Substitutions in a nanobody against a SURP motif domain-containing protein

Target, a SURP motif domain-containing protein from Bilateria: MPSIDVIQTPIEDGKLTTEEVPTTKPSIGIIYPPPEVRNIVDKTASFVARNGPEFENRIRQNEVNNPKFNFLQPTDAYHGYYQHKVEEFKQGRGTL

Starting nanobody, numbered sequentially along its chain: QVQLQESGGGLVQAGGSLRLSCAASERTLSRYSMGWFRQGPGKEREFAAAIDSSGGSTYYADSVKGRFTISRDNDKNTVYLQMNSLKPDDTAVYYCAADLLIDEDFRPSVGLAAYWGQGTQVTVSS

Backbone model:
């Protein structure tokens, strides 16, 4: 059965265009926080990597009104940096 | 996992002193920031003191600064809380906690500690 791959779709005829589809570009820009913000971000990432995502949810809930933890919200400019650091610590490559 | 056991609690007169100890099982505590929390009658459990893994930085709740001192002895796998000038308001169950998220400007809530002891009662009489 041809797949259509998904078919979904009405696929436009004959041309493969991705409208601003995020292209196949491999990179995503990460915005580095300044040092004073980076310290708590890195400590939080290390803590979450050691103890699991349940603790990330606890911090987000307990500190919802604390600007020091804004990086836990997906809309924050430093959220990508935070997520990258969690992955680094899980892989044993992070440093504080 | 980390198992923590507090000791040293008891009844003491106001103005007196007590030293609490928290010993880990066979695992070393040197990897963790450690701390003490307390829960007074009718109150939520609150942060009292913490010490980083190296012993170089200590942190205190404002209500205990100058009266309580946290220290650690990694050779004995133990953390201590020296409590001086005790007041009736210090009456609480004191809990040891291991692996704390703590920073210069941030004092952790209960949900930000990974391992807990069973608690030891401190009662300060008038």
């Amino acid at each position: 059965m041809p797949s259509i791959d998904v078919i979904q779709t009405p696929i436009e005829d004959g041309k493969l265009t991705t409208e601003e589809v995020p292209t196949t570009k491999p990179s995503i820009g990460i915005i580095y926080p300044p040092p004073e913000v980076r310290n708590i971000v890195d400590k939080t990432a290390s803590f979450v990597a050691r103890n699991g995502p349940e603790f990330e949810n606890r911090i987000r809930q307990n500190e919802v009104n604390n600007p020091k933890f804004n990086f836990l919200q997906p809309t924050d400019a430093y959220h990508g940096y935070y997520q990258h650091k969690v992955e680094e610590f899980k892989q044993g490559r992070g440093t504080l | 996992q980390v198992q923590l056991q507090e000791s040293g609690g008891g009844l003491v007169q106001a103005g007196g002193s007590l030293r609490l100890s928290c010993a880990a099982s066979e695992r070393t505590l040197s990897r963790y920031s450690m701390g003490w929390f307390r829960q007074g009658p009718g109150k939520e459990r609150e942060f009292a003191a913490a010490i980083d893994s190296s012993g170089g930085s200590t942190y205190y709740a404002d209500s205990v600064k100058g009266r309580f001192t946290i220290s650690r002895d990694n050779d004995k796998n133990t953390v201590y809380l020296q409590m001086n000038s005790l007041k009736p308001d210090d009456t609480a169950v004191y809990y040891c906690a291991a692996d704390l998220l703590i920073d210069e400007d941030f004092r952790p809530s209960v949900g930000l500690a990974a391992y807990w002891g069973q608690g030891t009662q401190v009662t300060v009489s008038s």

All structures and binding effects described here are computed predictions, and none has been measured.

What happens when the binder's CDR3 loop changes isoleucine 102 to leucine, glycine 111 to serine and tyrosine 115 to arginine? Predicted affinity increases, making this mutant the best design so far. Gly111 offered only a backbone hydrogen bond to the target's Arg58, whereas Ser111 rests against Arg58 and Asn62 and hydrogen bonds to Glu63. Arg115 reaches the target's Asn51, which tyrosine did not, and Leu102 preserves a backbone bond to Lys43. The added polar contacts plausibly help, though no substitution is tested alone.

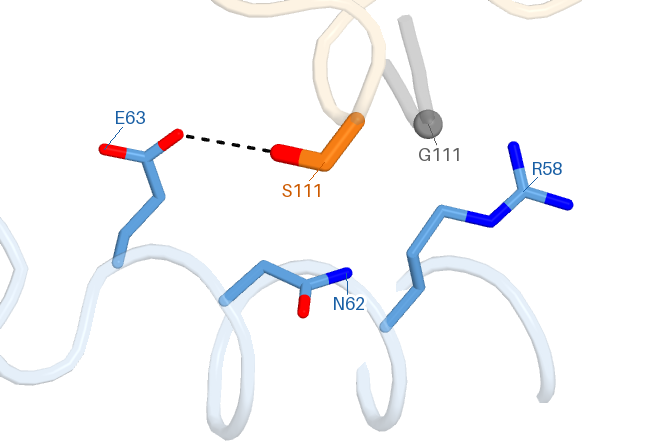
Glycine 111 to serine beside target Arg58, Asn62 and Glu63, with the old side chain gray, the new one orange and target residues blue. Only one of the repeated predictions is pictured each time, with dashes for its possible hydrogen bonds; a bond that most other predictions lack is treated as absent in the text.

How does the binder fare with serine 109 to tryptophan, leucine 112 to phenylalanine and alanine 114 to threonine? Predicted affinity decreases sharply. Trp109 gives up serine's hydrogen bond to the target's Glu63 and lies against Ile40 and Phe69. Phe112 leaves leucine's place by Ile59, Glu63 and Phe69 for Phe55 and Arg58. Thr114 adds a bond to Asn51, but the bulky rings may disturb the loop's fit.

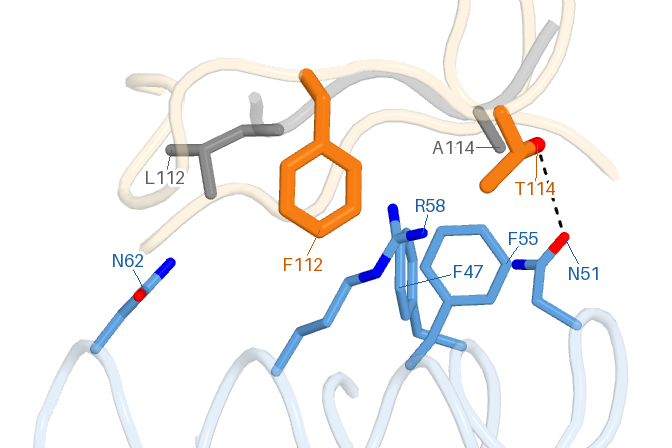
Leucine 112 to phenylalanine and alanine 114 to threonine near target Phe47, Phe55 and Arg58, with the old binder overlaid on the new pose.

What about leucine 100 to asparagine, leucine 101 to arginine and alanine 114 to proline? The result is a large decrease in predicted affinity, and the binder cannot be placed reliably. Leu100 only grazed the target, but Leu101 lay against its Lys43, Thr44, Phe47 and Phe69, and Ala114 against Phe47, Asn51 and Phe55. Arginine probably suits that largely nonpolar patch poorly, and proline may distort the backbone.

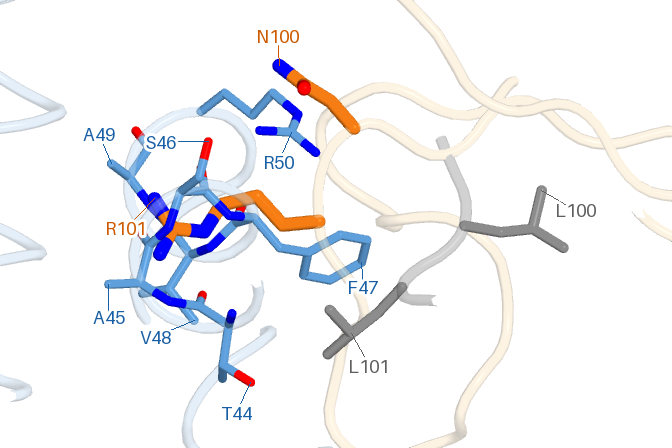
Leucine 101 to arginine and leucine 100 to asparagine near target Thr44, Phe47 and Arg50, overlaid on the earlier design's pose.

What follows from leucine 101 to glutamate, leucine 102 to arginine and serine 109 to tyrosine? Predicted affinity decreases greatly, again without a dependable binding pose. Burying a charge at binder position 101, beside the target's Phe47, is likely costly whatever its sign. Arg102 could also repel the target's Lys43, and Tyr109 is far larger than the serine that bonded to Glu63.

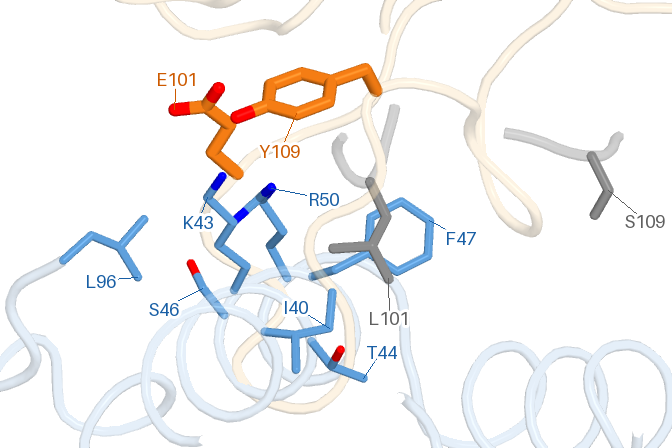
Leucine 101 to glutamate and serine 109 to tyrosine with target Ile40, Lys43 and Phe47, overlaid on the earlier design's pose.

What is the effect of aspartate 103 to asparagine, serine 109 to alanine and alanine 114 to phenylalanine? A steep decrease in predicted affinity follows. Neutral Asn103 still touches the target's Ile40 but loses the salt bridge to Lys68. Ala109 has no hydroxyl to offer Glu63, and the binder's Ser111 lets go of that residue too. Phe114 loses alanine's contact with the target's Phe47, perhaps for lack of room.

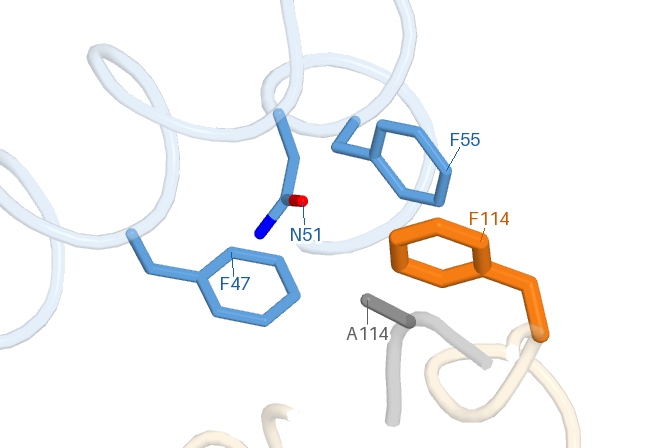
Alanine 114 to phenylalanine beside target Phe47, Asn51 and Phe55.

How does a mutant with leucine 101 to phenylalanine, leucine 102 to glutamine and leucine 112 to aspartate compare? Its predicted affinity decreases markedly. Phe101 stays on the target's nonpolar patch, but Gln102 loses the backbone bond to Lys43, and Asp112 trades contact with Ile59, Glu63 and Phe69 for a salt bridge to Arg58. The binder moves, and its Asp103 and Asp105 leave the target's Lys68. The new charge pair apparently cannot cover these losses.

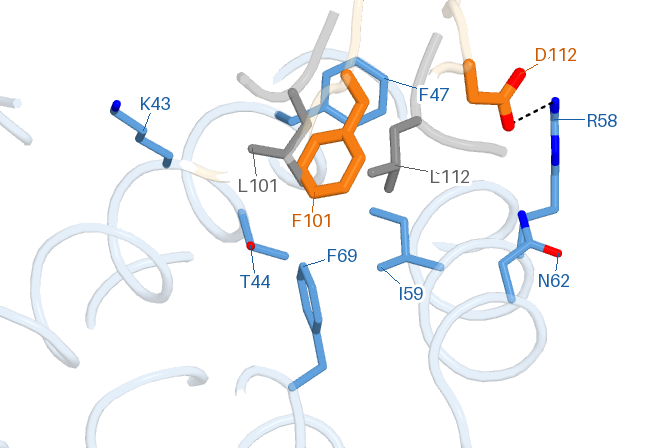
Leucine 101 to phenylalanine and leucine 112 to aspartate near target Phe47, Arg58, Ile59 and Phe69.

What do aspartate 105 to asparagine, serine 109 to isoleucine and leucine 112 to threonine do? They decrease predicted affinity substantially. The binder settles in a different position, with Asn105 free of the target where aspartate had paired with Lys68. Ile109 exchanges the Glu63 hydrogen bond for contact with the target's Ile40 and Phe69. Thr112 rests against Arg58, probably too short and polar to fill leucine's place between Ile59 and Phe69.

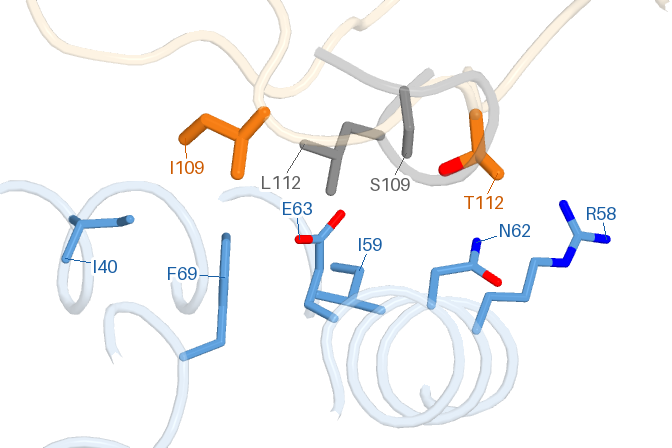
Leucine 112 to threonine and serine 109 to isoleucine near target Ile40, Arg58, Ile59 and Phe69.

And aspartate 105 to asparagine with phenylalanine 106 to isoleucine and alanine 113 to valine? Predicted affinity increases, and these substitutions join the best design so far. Asn105 replaces its salt bridge to the target's Lys68 with a backbone hydrogen bond, and also bonds to Glu36, which aspartate would tend to repel. Ile106 nestles against the target's Ile40 and Phe69, where phenylalanine met Lys68 and Phe69. Val113 gains a backbone bond to Arg58, and the binder's Asp103 switches its salt bridge from Lys68 to Lys43. Asn105 also appeared in the previous mutant, so its value may depend on its neighbors.

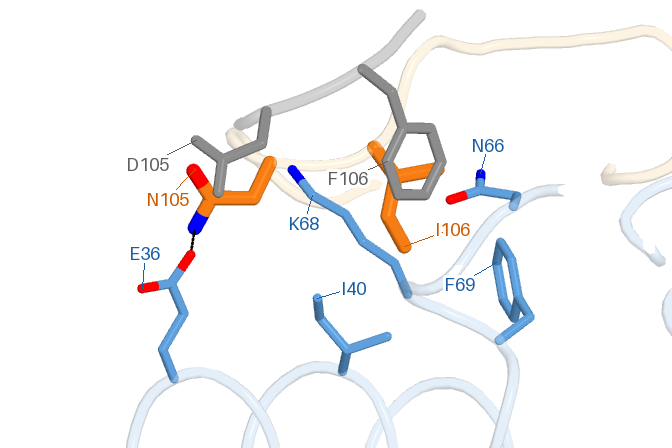
Phenylalanine 106 to isoleucine and aspartate 105 to asparagine near target Glu36, Ile40, Lys68 and Phe69.

What comes of tyrosine 32 to aspartate in CDR1, with isoleucine 106 to threonine and serine 111 to glycine in CDR3? Predicted affinity decreases by a wide margin. Tyr32 only brushed the target's Arg50, and aspartate makes no lasting contact. Thr106 bonds to Lys68 but abandons the hydrophobic Ile40 and Phe69. Gly111 loses serine's bonds to the target's Arg58 and Glu63, so the CDR3 changes seem the likelier cause.

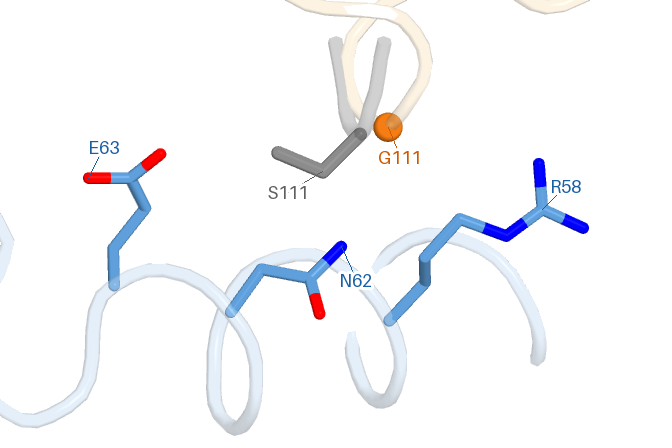
Serine 111 to glycine beside target Arg58, Asn62 and Glu63.

How does the binder respond to leucine 101 to tyrosine, serine 111 to valine and alanine 114 to isoleucine? Predicted affinity decreases strongly. Tyr101 keeps leucine's partners, reaches the target's Ile59 and hydrogen bonds to Thr44, while Ile114 retains alanine's contacts. However, Val111 cannot bond to the target's Glu63, and Leu102 loses its backbone bond to Lys43. The larger side chains may add contact at the expense of fit.

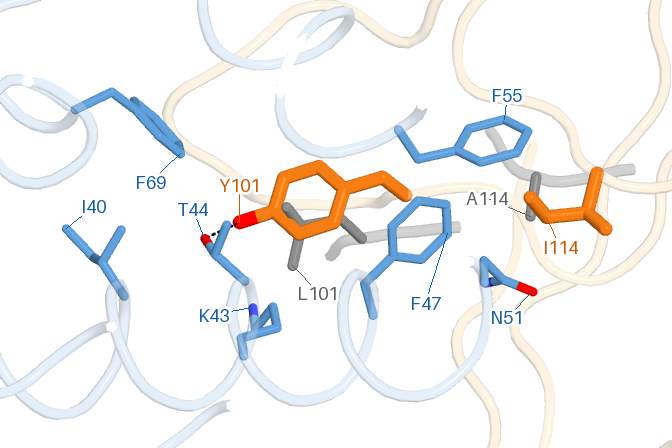
Leucine 101 to tyrosine and alanine 114 to isoleucine near target Thr44, Phe47, Phe55 and Phe69.

What happens with leucine 101 to methionine, leucine 112 to phenylalanine and alanine 114 to glutamine? There is a large decrease in predicted affinity. Met101 trades the target's Lys43 for Phe55, Phe112 adds Glu63 to leucine's partners, and Gln114 leaves Phe47 and bonds to Arg58. The binder's unchanged Asp99 loses its hold on the target's Phe47 and Asn51, hinting that these longer side chains unsettle their neighbors.

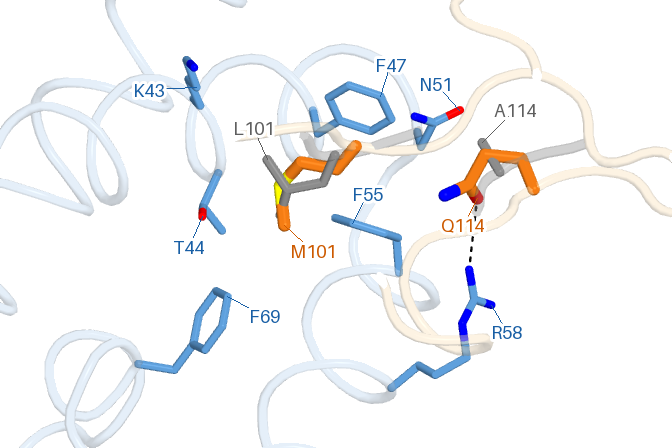
Leucine 101 to methionine and alanine 114 to glutamine near target Phe47, Asn51, Phe55 and Arg58.

What about leucine 101 to isoleucine, leucine 112 to isoleucine and alanine 114 to threonine? Predicted affinity decreases heavily. Ile101 loses the target's Phe69, and Ile112 only skims Phe47 and Phe69, whereas leucine sat against Ile59 and Phe69. Thr114 keeps alanine's partners. Isoleucine branches closer to the backbone than leucine, so shape may matter here as much as hydrophobicity.

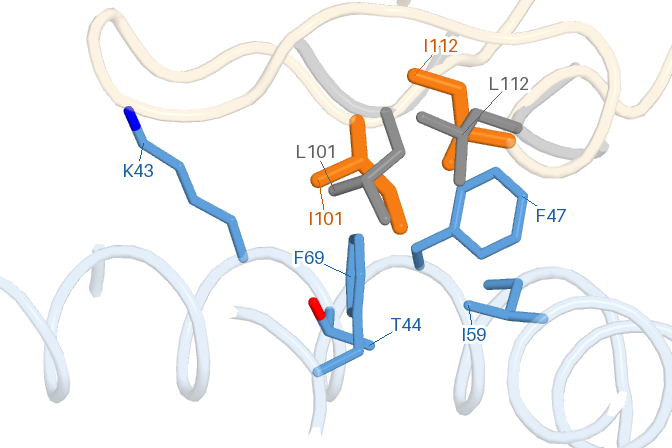
Leucine 101 and leucine 112, each changed to isoleucine, near target Phe47, Ile59 and Phe69.

How do aspartate 99 to glutamate, leucine 102 to glutamate and aspartate 103 to threonine play out? The mutant shows a sharp decrease in predicted affinity. Glu99 preserves the salt bridge to the target's Arg50 and the hydrogen bond to Asn51, and Glu102 keeps the backbone bond to Lys43. Thr103 touches the target's Ile40 and Lys43 but has no charge to pair with the lysine, which is the clearest loss.

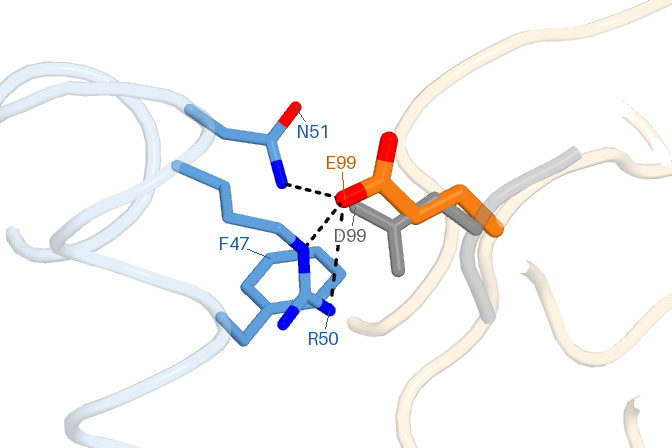
Aspartate 99 to glutamate beside target Phe47, Arg50 and Asn51.

What results from aspartate 99 to asparagine, leucine 100 to tyrosine and serine 109 to glutamine? Predicted affinity decreases steeply. Asn99 still bonds to the target's Asn51 but loses Phe47 and the Arg50 salt bridge. Tyr100, like leucine, hardly meets the target, while Gln109 bonds to Asn62 as well as Glu63. The binder repositions and its Leu101 slips off the target's Thr44 and Phe69, suggesting that the charge at 99 helps anchor the loop.

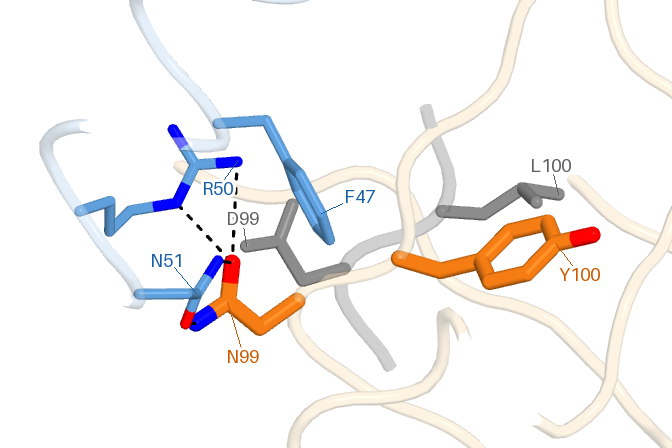
Aspartate 99 to asparagine and leucine 100 to tyrosine near target Phe47, Arg50 and Asn51.

Where do aspartate 99 to glycine, proline 108 to methionine and arginine 115 to tyrosine lead? Predicted affinity decreases greatly, and no trustworthy pose emerges. Glycine removes the side chain that held the target's Arg50 and Asn51. Pro108 made no stable contact and Arg115 by now only a faint one, though losing proline's rigidity could loosen the loop.

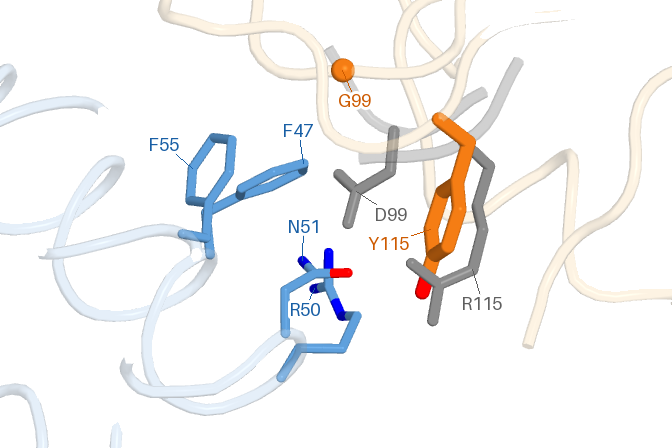
Aspartate 99 to glycine and arginine 115 to tyrosine near target Arg50, Asn51 and Phe55, overlaid on the earlier design's pose.

What is the effect of leucine 102 to isoleucine, serine 111 to aspartate and arginine 115 to tyrosine? Together they bring a large decrease in predicted affinity. Ile102 loses the backbone bond to the target's Lys43, and Tyr115 lacks even arginine's light contact. Asp111 keeps the backbone bond to Arg58 but loses Asn62 and Glu63, and the binder's Ser109 also releases Glu63. Repulsion between the two acidic side chains is a plausible reason.

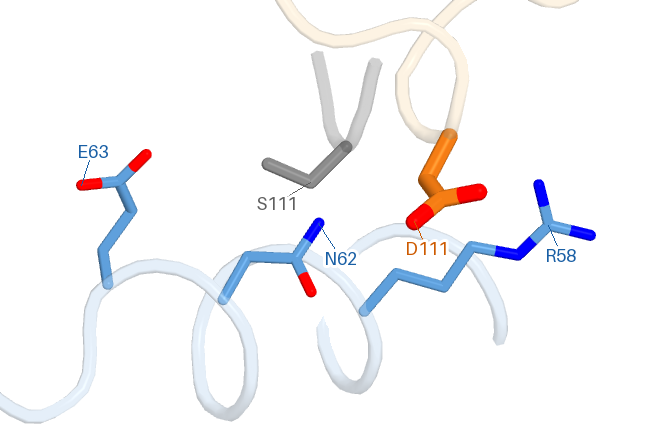
Serine 111 to aspartate beside target Arg58, Asn62 and Glu63.

How does the binder fare with aspartate 99 to glutamate, leucine 102 to threonine and serine 109 to tyrosine? Predicted affinity decreases by a large amount. Glu99 reproduces aspartate's contacts, but Thr102 loses the backbone bond to the target's Lys43, and Tyr109 leans on Glu63 without hydrogen bonding to it. Those missing bonds may be responsible, though a cost from the longer acid cannot be excluded.

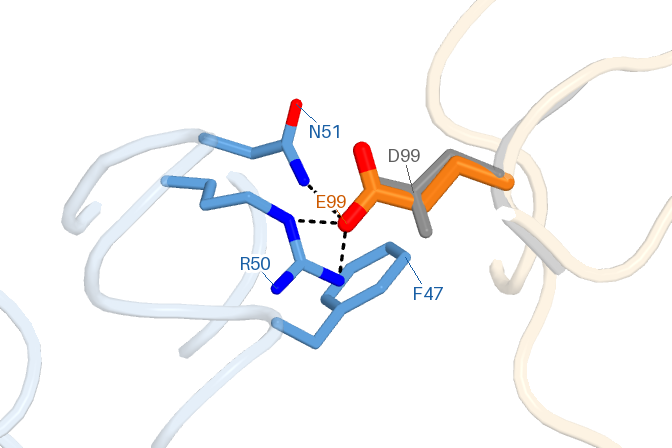
Aspartate 99 to glutamate with target Phe47, Arg50 and Asn51.

What happens with leucine 29 to isoleucine in CDR1, plus leucine 101 to isoleucine and serine 109 to threonine in CDR3? Predicted affinity increases, and the mutant becomes the best design so far. Position 29 has no lasting target contact either way. Thr109 keeps a small hydroxyl group bonded to the target's Glu63, while Ile101 holds Thr44 and Phe47 but gives up Lys43 and Phe69. The binder's Asp103 gains contact with the target's Ile40, and Ile106 with Lys68. These contacts do not clearly explain the gain, but they suggest that Ile101 was not the sole problem when paired with Ile112 and Thr114.

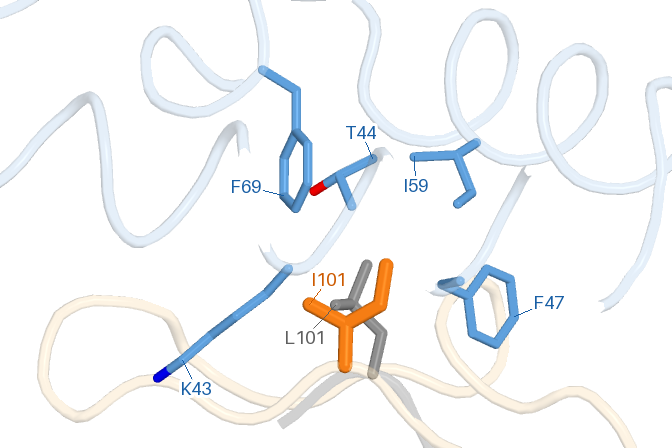
Leucine 101 to isoleucine near target Lys43, Thr44, Phe47 and Phe69.

This mutant is the best design overall, with a confidently modelled interface and a large increase in predicted affinity over the start: QVQLQESGGGLVQAGGSLRLSCAASERTISRYSMGWFRQGPGKEREFAAAIDSSGGSTYYADSVKGRFTISRDNDKNTVYLQMNSLKPDDTAVYYCAADLILDENIRPTVSLVARWGQGTQVTVSS

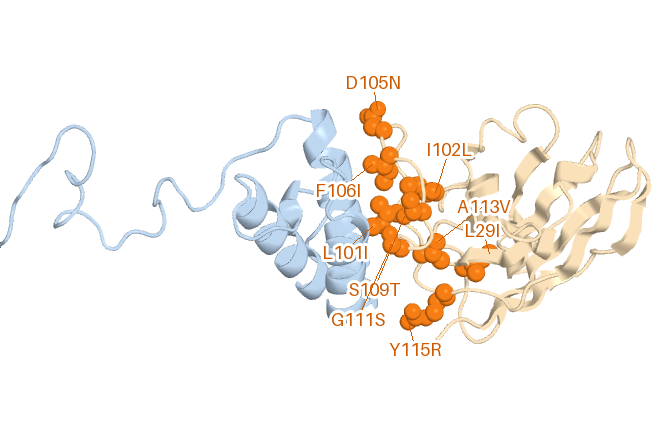
The whole final complex, with the target pale blue, the binder pale orange and side chains that differ from the start as orange spheres.

The predictions favor a CDR3 that lays modest hydrophobic side chains across the target's helices and the loop bearing Phe69. That means leucine or isoleucine at binder position 101 against Thr44 and Phe47, isoleucine at 106 against Ile40 and Phe69, leucine at 112 against Ile59 and Phe69, and alanine at 114 against Phe47 and Phe55.

Around this core, they favor aspartates at 99 and 103 for the target's Arg50 and Lys43, asparagine at 105 beside Glu36, and small hydroxyl side chains at 109 and 111 for Glu63. Backbone hydrogen bonds from the binder's Leu102, Asn105, Ser111 and Val113 secure the loop to the target's Lys43, Lys68 and Arg58.

They disfavor charge at 101 or 112, loss of the acid at 99 or 103, an acid at 111, bulk at 109, and replacing Leu112 or Ala114. Because substitutions always come in groups, these preferences are inferred from patterns across mutants.